Side-chain edits in a minibinder against Campylobacter YbgC

The target was YbgC, an acyl-CoA thioester hydrolase from Campylobacter. Its site combined an exposed β-strand with a neighbouring helix and loops. All structures and binding effects described here were predicted by computation, and none was measured in a laboratory.

Target sequence: MIKKVYKYKVQFYDVDSLNVVWHGNYVKFLEAARCQFLDDLGFNYTKMKDMGFAYPVAKMEFKFINPLFFNDEFEVEVELLEIESFLKFSYLITKGNLKICKATTSQACVEIVNRQTCYAAPIFLKKLFGDKI

Starting binder, 87 residues: MYVIQNLDDLARYVREVDDPDPSLVRFIAEIFENQDDFYRMHGLDPDRVPVIMVALDGEDPDDDEPGALRVVIHFVNPGDDVEALVN

A model of the two together, with the target as the first chain:
Amino acid sequence: MIKKVYKYKVQFYDVDSLNVVWHGNYVKFLEAARCQFLDDLGFNYTKMKDMGFAYPVAKMEFKFINPLFFNDEFEVEVELLEIESFLKFSYLITKGNLKICKATTSQACVEIVNRQTCYAAPIFLKKLFGDKI
Amino acid sequence: MYVIQNLDDLARYVREVDDPDPSLVRFIAEIFENQDDFYRMHGLDPDRVPVIMVALDGEDPDDDEPGALRVVIHFVNPGDDVEALVN
Repeated sequence: MIKKVYKYKVQFYDVDSLNVVWHGNYVKFLEAARCQFLDDLGFNYTKMKDMGFAYPVAKMEFKFINPLFFNDEFEVEVELLEIESFLKFSYLITKGNLKICKATTSQACVEIVNRQTCYAAPIFLKKLFGDKI
Repeated sequence: MYVIQNLDDLARYVREVDDPDPSLVRFIAEIFENQDDFYRMHGLDPDRVPVIMVALDGEDPDDDEPGALRVVIHFVNPGDDVEALVN
């Protein structure tokens, strides 16, 4: 089980005229945390692409519990759930003890050269993460 | 639960839901009205189309946040069986 926590602060460009974070900006928060998660483990989408694999998002799921407001400091907890059928992550966004949002993202694996879906995790992912899930 | 595949579906959602969240409605509208920009911003496959499902309550027995707004976005190939996604 691999789990990491990242800290952020809501900026004025993240909010609407009522100082509430736009729902669309949660997509950006998840992306930032996921990319940092991979970087911290020594990997990233550029390395995957260089190895011949792309990981387009196939599904996003959100449970919006409480809003975020301008200047809120919040945390995103990222957990790697799966690498085989999908590259799947879960997210928990909190402000102190308050739950803000629960989410998941699922990315399909595509071989770039032949544009075909990968039906199992590439060997490099299995070597990096296969025993840790 | 509402399934939104276009702006007409969103209009129905707005008409039928009691006190719809303006931020969510705007987000969904922007996905369909500005789909190319949304896809480019998030590195999405331009050949896929969004199918959006919105529910207030889940039937999930592990749901410890009743009344939370649940949104699922599938990025599907044209012609995929949408009814299989919602069941």

In the starting model, the binder's third strand, including positions 69 to 75, paired with target residues A58 to F64. Its second helix lay against target W22, H23, G24 and V27, its third helix reached target V27 and E31, and an acidic loop faced target K63, K99 and K102. Each round edited the best binder so far, called the baseline, and was compared with it.

1. S to F at position 23 and R to V at position 26, both in the second helix, left predicted binding about the same. F23 traded serine's hydrogen bonds to target H23 for packing against target D16, V20, W22 and H23, while V26 met target W22 as arginine had. The added surface may have offset the lost bonds. Neither edit was kept.

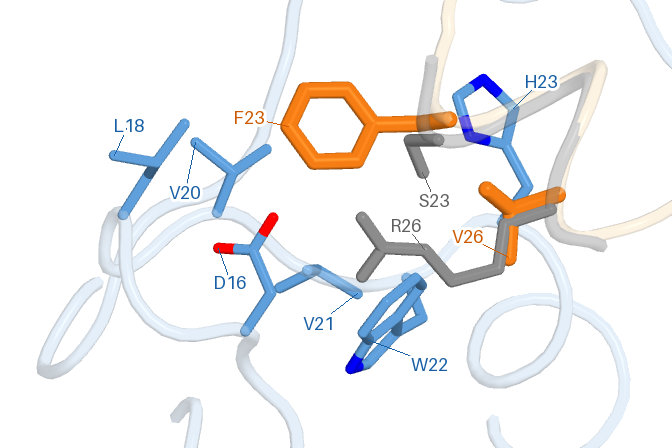
S to F at position 23 and R to V at position 26, with old side chains gray, new ones orange, and target residues including D16, V20, W22 and H23 blue. Here and below, any dashes link polar atoms that lie close in one sampled model; the description keeps to bonds found in a majority of the models.

2. F to W at position 27 in the second helix, with L to I at position 69 in the third strand, gave a better predicted binder. W27 kept phenylalanine's contacts with target H23, G24 and V27 and also reached W22, F62 and F64. I69 retained the backbone bond to target F64 but lost leucine's packing there. The larger ring plausibly suited this aromatic patch, although the round did not separate the edits. Both entered the baseline.

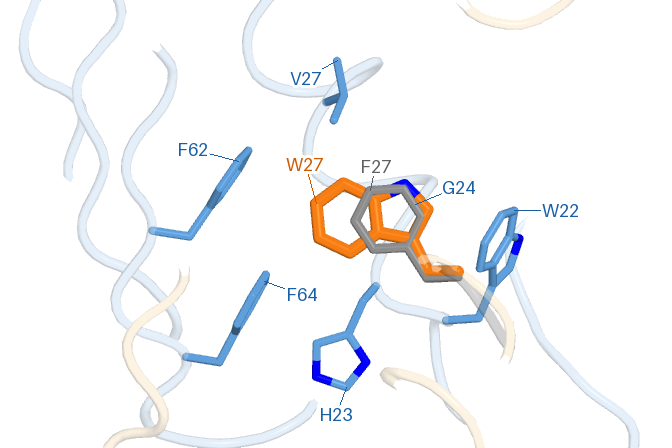
F to W at position 27, with target W22, H23, G24, V27, F62 and F64.

3. M to F at position 41 in the third helix and E to R at loop position 65 were disfavored by the calculation. Residue 41 only grazed target E31 either way. R65 still touched target I65 but lost glutamate's salt bridges to K99 and K102, and binder D64 lost its bridges too. A positive charge probably fitted badly among these lysines. The baseline stood.

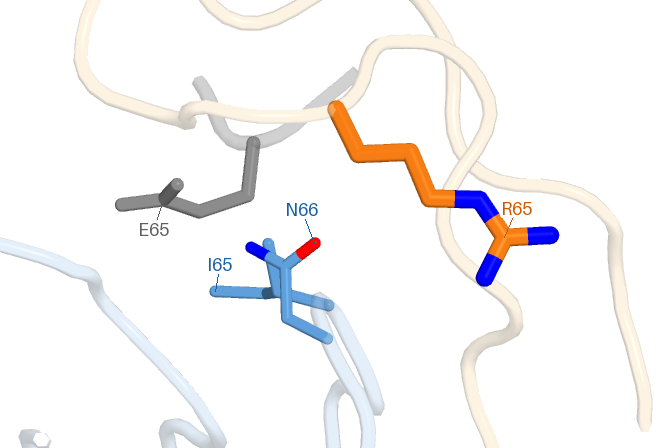
E to R at position 65 near target I65 and N66, with the old binder laid onto the new pose.

4. F to W at position 75, in the third strand, made little predicted difference. Tryptophan kept the backbone bond to target A58 and the packing against V57 and M60, with its other contact moving from A58 to K59. A larger aromatic seemed tolerated, but F75 stayed.

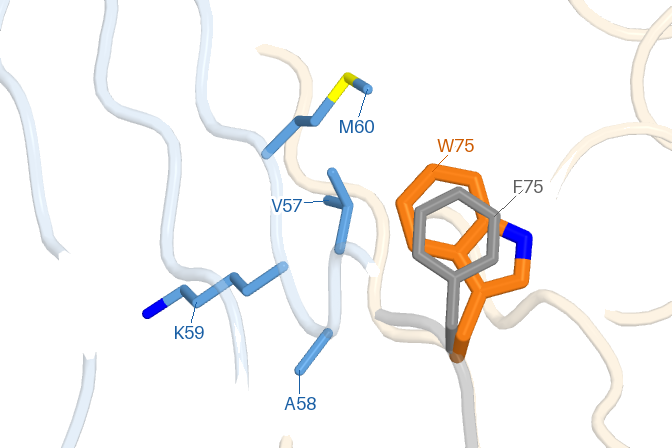
F to W at position 75, with target V57 through M60.

5. D to A at loop position 45 plus F to R at position 75 produced a poorer predicted binder and was dropped. A45 lost a marginal contact with target P56. R75 held on to target A58 but gave up V57 and M60, and binder H42 came away from target V27 and E31. A charged group was probably a poor substitute for a ring on this nonpolar surface.

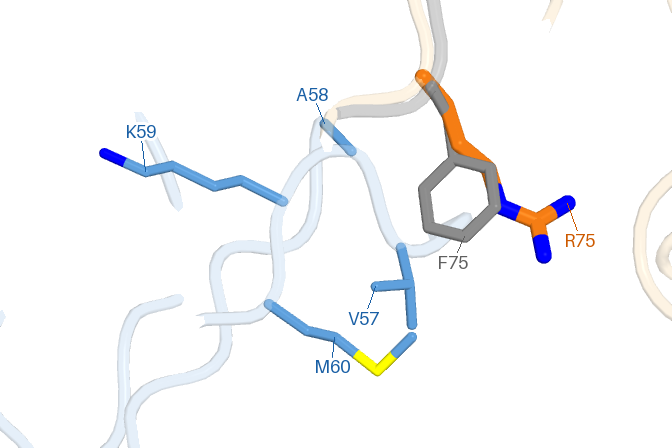
F to R at position 75, with target V57 through M60.

6. A to K at loop position 68 and I to Y at strand position 73 were expected to hurt. Residue 68 left target I65 for a salt bridge with E61, and the backbone bond of residue 73 moved from target M60 to A58. The whole binder shifted, suggesting that the strand pairing had slipped. Neither edit was retained.

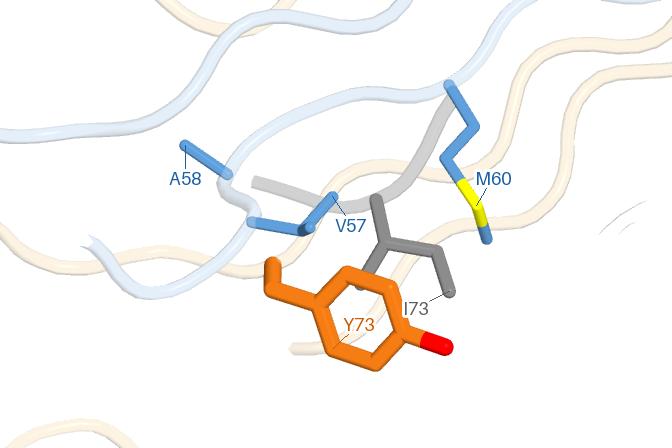
I to Y at position 73 near target V57, A58 and M60, with the old binder overlaid on the new pose.

7. I to W at position 69 and F to M at position 75, at opposite ends of the paired stretch, made a poorer predicted binder. W69 added packing against target H23 and F64, whereas M75 kept A58 but lost V57 and M60. Losing the ring at 75 may have outweighed the gain, or W69 may have been too bulky. The baseline was unchanged.

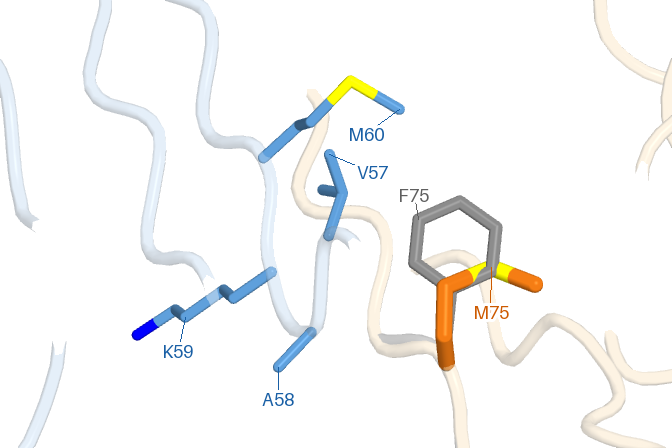
F to M at position 75, with target V57 through M60.

8. L to K at helix position 24 with F to D at position 75 was strongly disfavored by the calculation. K24 lost leucine's hold on target H23, D75 kept only the backbone bond to target A58, and the binder moved. Charges at both positions probably loosened the helix and strand contacts together, and the pair was discarded.

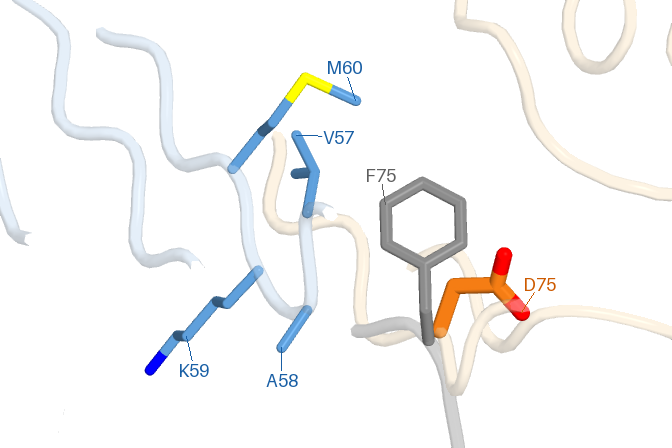
F to D at position 75, with target V57 through M60.

9. With D to Q at loop position 21 and L to S at position 24, the prediction hardly moved. Q21 lost a faint contact with target H23. S24 kept the backbone bond to that histidine and replaced leucine's packing with another hydrogen bond, so a small polar residue seemed able to serve here. Neither edit went forward.

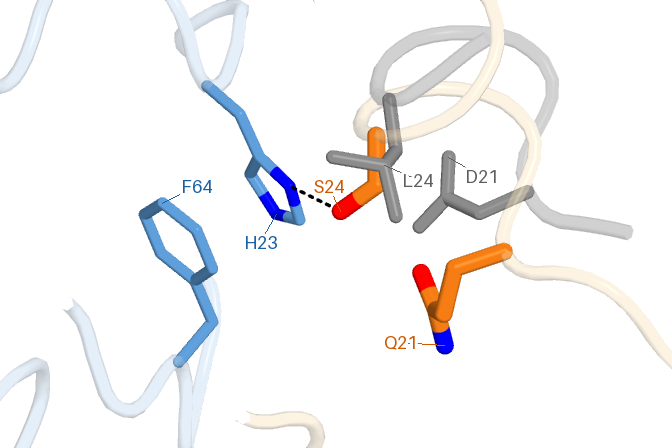
L to S at position 24 and D to Q at position 21, with target H23 and F64.

10. W to Y at position 27, made alone, was expected to hurt. Tyrosine still met target W22, H23 and G24 but no longer reached V27, F62 or F64. This supported the idea that tryptophan's fused rings helped by spanning the target's helix and strand. W27 stayed.

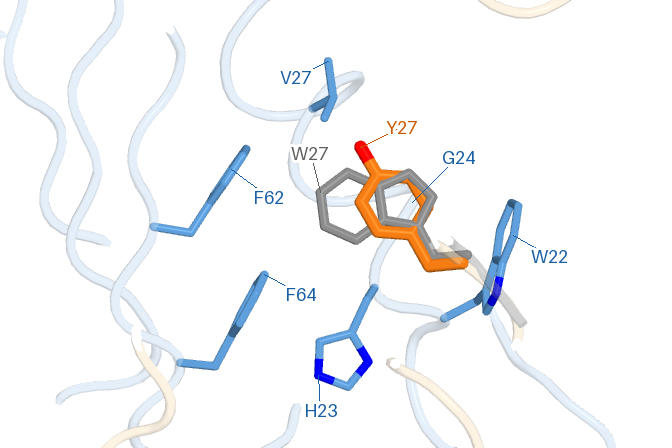
W to Y at position 27, with target W22, H23, G24, V27, F62 and F64.

11. R to Q at position 70 and V to D at position 72, both in the third strand, were roughly neutral in the calculation. Q70 exchanged a salt bridge with target E61 for a hydrogen bond to the F62 backbone, and removed a positive charge from beside target K63. D72 lost contact with target K59 and put a negative charge near E61. Gains and losses may have cancelled, and the baseline remained.

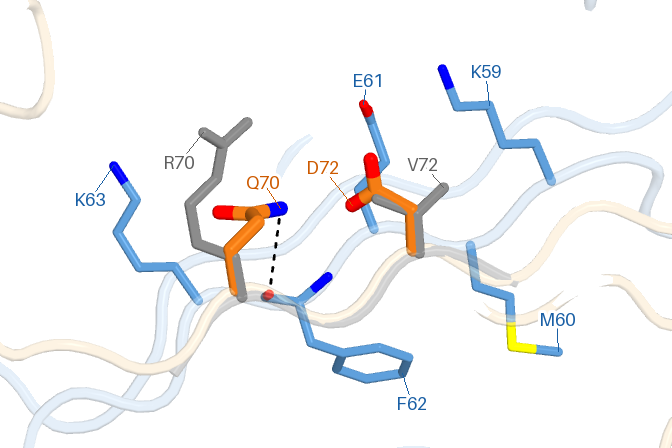
R to Q at position 70 and V to D at position 72, with target K59 through K63.

12. A to T at position 68 and F to E at position 75 gave a much poorer predicted binder. Residue 68 moved from target I65 to K63. E75 had no stable contact, losing even the backbone bond to target A58. As in round 8, an acid seemed ill suited to the nonpolar patch, though it was again not tested alone. Both edits were dropped.

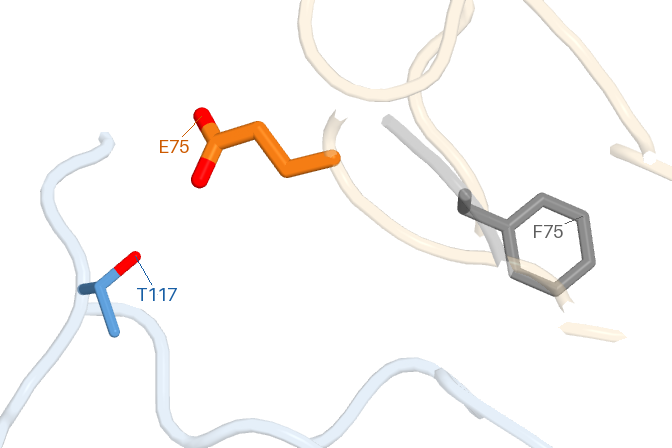
F to E at position 75 with target T117, the old binder superimposed on the new pose.

13. L to T at loop position 44 left predicted binding essentially level. Threonine only brushed target P56, V57 and M60, where leucine had rested against V57. Meanwhile binder G43 gained a backbone bond to target V57 and binder F38 reached target M60, perhaps in compensation. The edit was not kept.

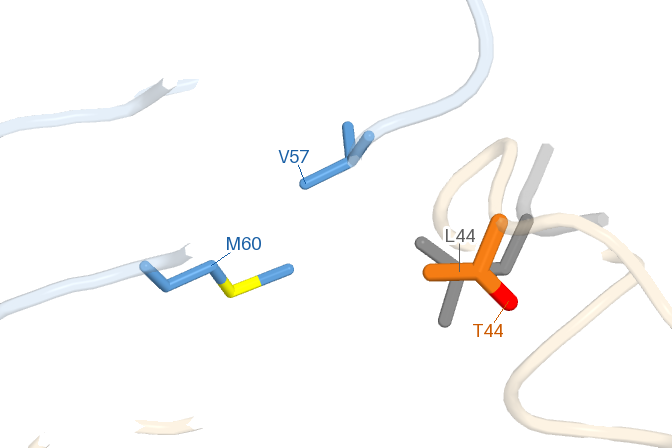
L to T at position 44, with target V57 and M60.

14. E to D at position 65 was expected neither to help nor to hurt. The shorter acid kept the salt bridges to target K99 and K102 and added one to K63, while binder D64 lost its own. Charge appeared to matter more than length in this loop. E65 remained.

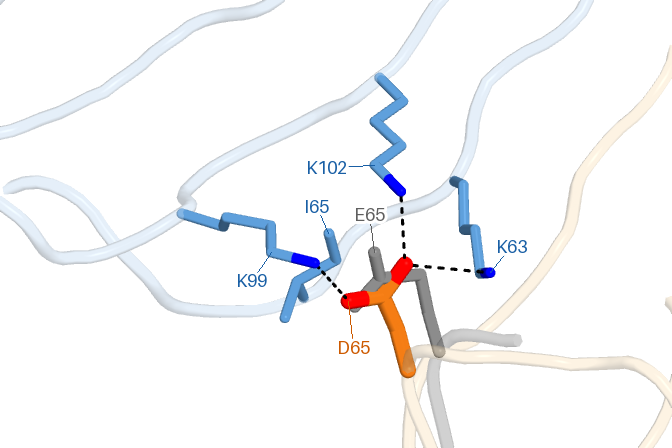
E to D at position 65, with target K63, I65, K99 and K102.

15. H to Y at position 42 in the third helix and F to Y at position 75 came out about even in the calculation. Y42 lost histidine's packing against target V27 and E31 and its hydrogen bond to E31, leaving only glancing contacts. Y75 kept target V57 and A58 but lost M60. The contacts did not explain why these losses cost so little. The baseline held.

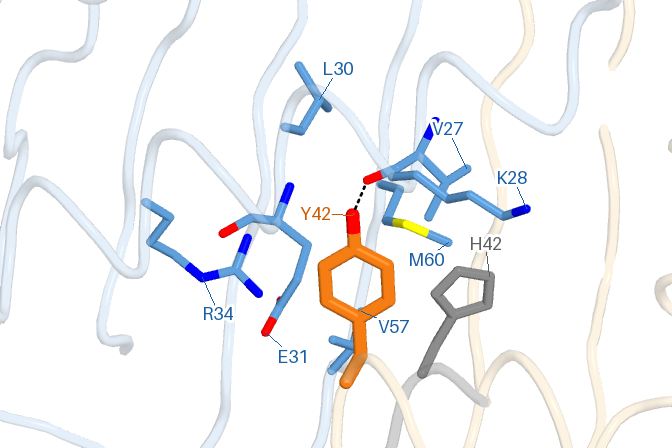
H to Y at position 42, with target residues including V27, E31, V57 and M60.

16. A to L at position 68 and H to N at strand position 74 were disfavored by the calculation. L68 swapped packing against target I65 for a backbone bond to F64, while N74 met target K59 as histidine had. Binder D64 lost its salt bridges, so the larger residue at 68 may have disturbed the acidic loop. Neither edit was adopted.

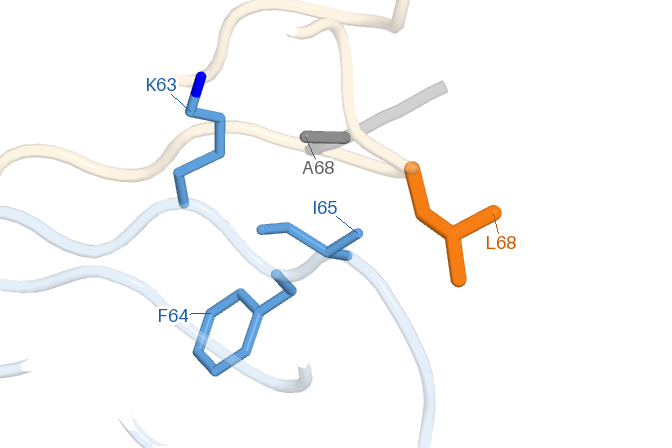
A to L at position 68, with target K63, F64 and I65.

17. L to N at position 24 with I to Y at position 73 was expected to hurt badly. Y73 kept the backbone bond to target M60 and added packing against M60 and F62, but binder W27 lost F62, and N24 lost target H23. Tyrosine may have crowded the tryptophan while asparagine loosened the helix contact. The pair was set aside.

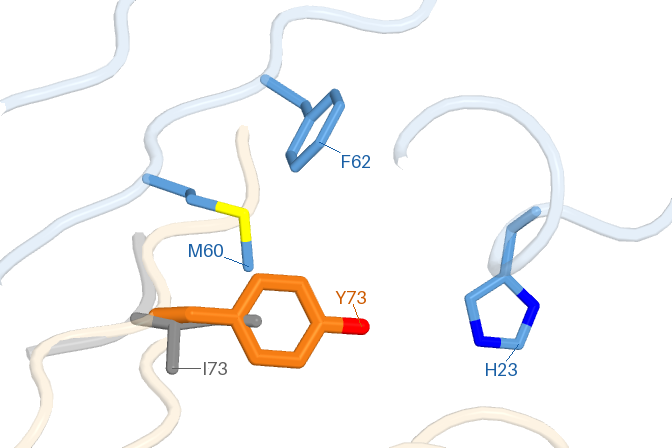
I to Y at position 73, with target H23, M60 and F62.

18. M to I at position 53 in the second strand and D to P at loop position 57 were favored by the calculation. Neither position had a stable target contact before or after, although binder D63 and A68 gained packing against target K63. Isoleucine suits strands and proline stiffens loops, so the benefit may have come through the binder's own fold. Both joined the baseline.

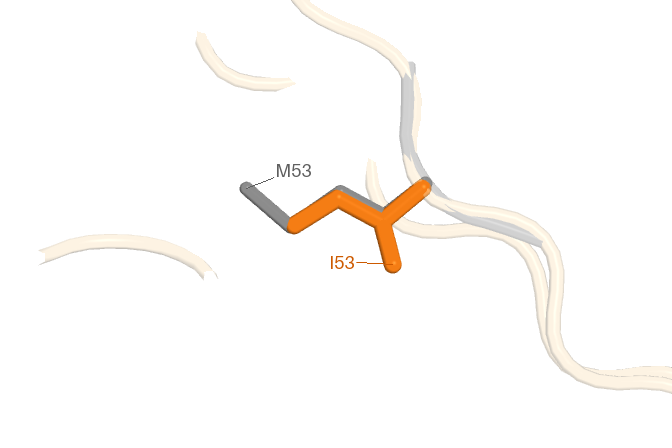
M to I at position 53, with no target residue near enough to draw.

19. L to V at position 44 yielded a better predicted binder and was kept. Valine touched target V57 more lightly than leucine had, and binder G43 gained a backbone bond to V57. Threonine had produced that bond without a benefit, so the bond alone was not the explanation. Valine's nonpolar character, or the edits carried from round 18, may have made the difference.

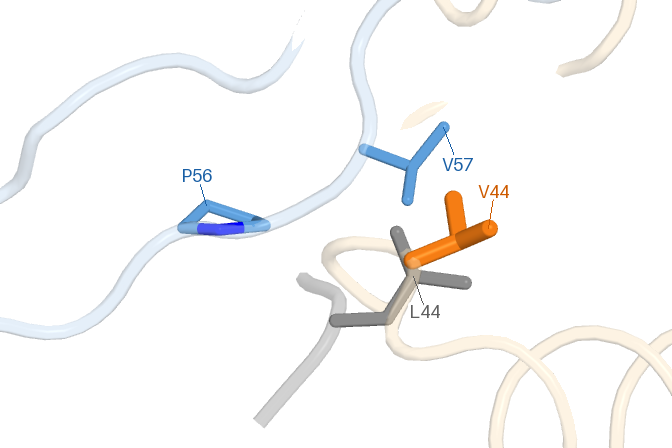
L to V at position 44, with target P56 and V57.

The best design came from round 19 and was a far better predicted binder than the start, with a confidently modelled interface. It carried W27, V44, I53, P57 and I69.

Final sequence: MYVIQNLDDLARYVREVDDPDPSLVRWIAEIFENQDDFYRMHGVDPDRVPVIIVALPGEDPDDDEPGAIRVVIHFVNPGDDVEALVN

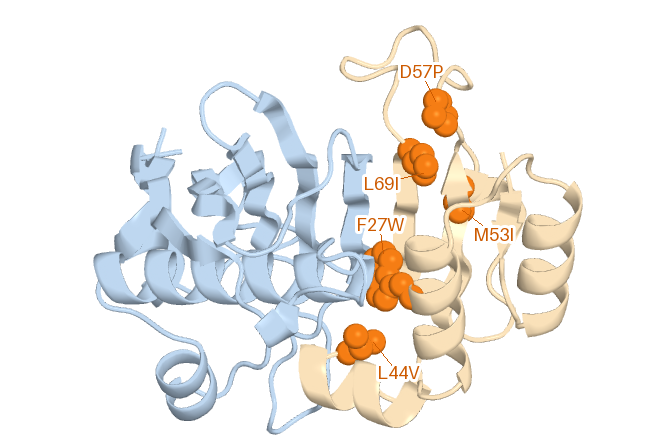
The final complex, with the target pale blue, the binder pale orange, and side chains that differ from the start as orange spheres.

The predictions favored a binder strand that paired through the backbones of positions 69, 71, 73 and 75 with target F64, F62, M60 and A58. Alongside it, they favored tryptophan at 27 to span the target's helix and strand, an aromatic ring at 75 against target V57, and an acid at 65 facing the target's lysines. Position 24 did best with leucine or serine engaging target H23. Valine was preferred at 44, as was the I53 and P57 pair away from direct contact.

The calculation disfavored tyrosine at 27. It also disfavored variants with a charge or methionine at 75, arginine at 65, tyrosine at 73, lysine or asparagine at 24, or a residue larger than alanine at 68. Those edits all came in pairs, so their individual costs remained uncertain, but the strongest recurring warnings were against an acid at 75 and against losing the contact between position 24 and target H23.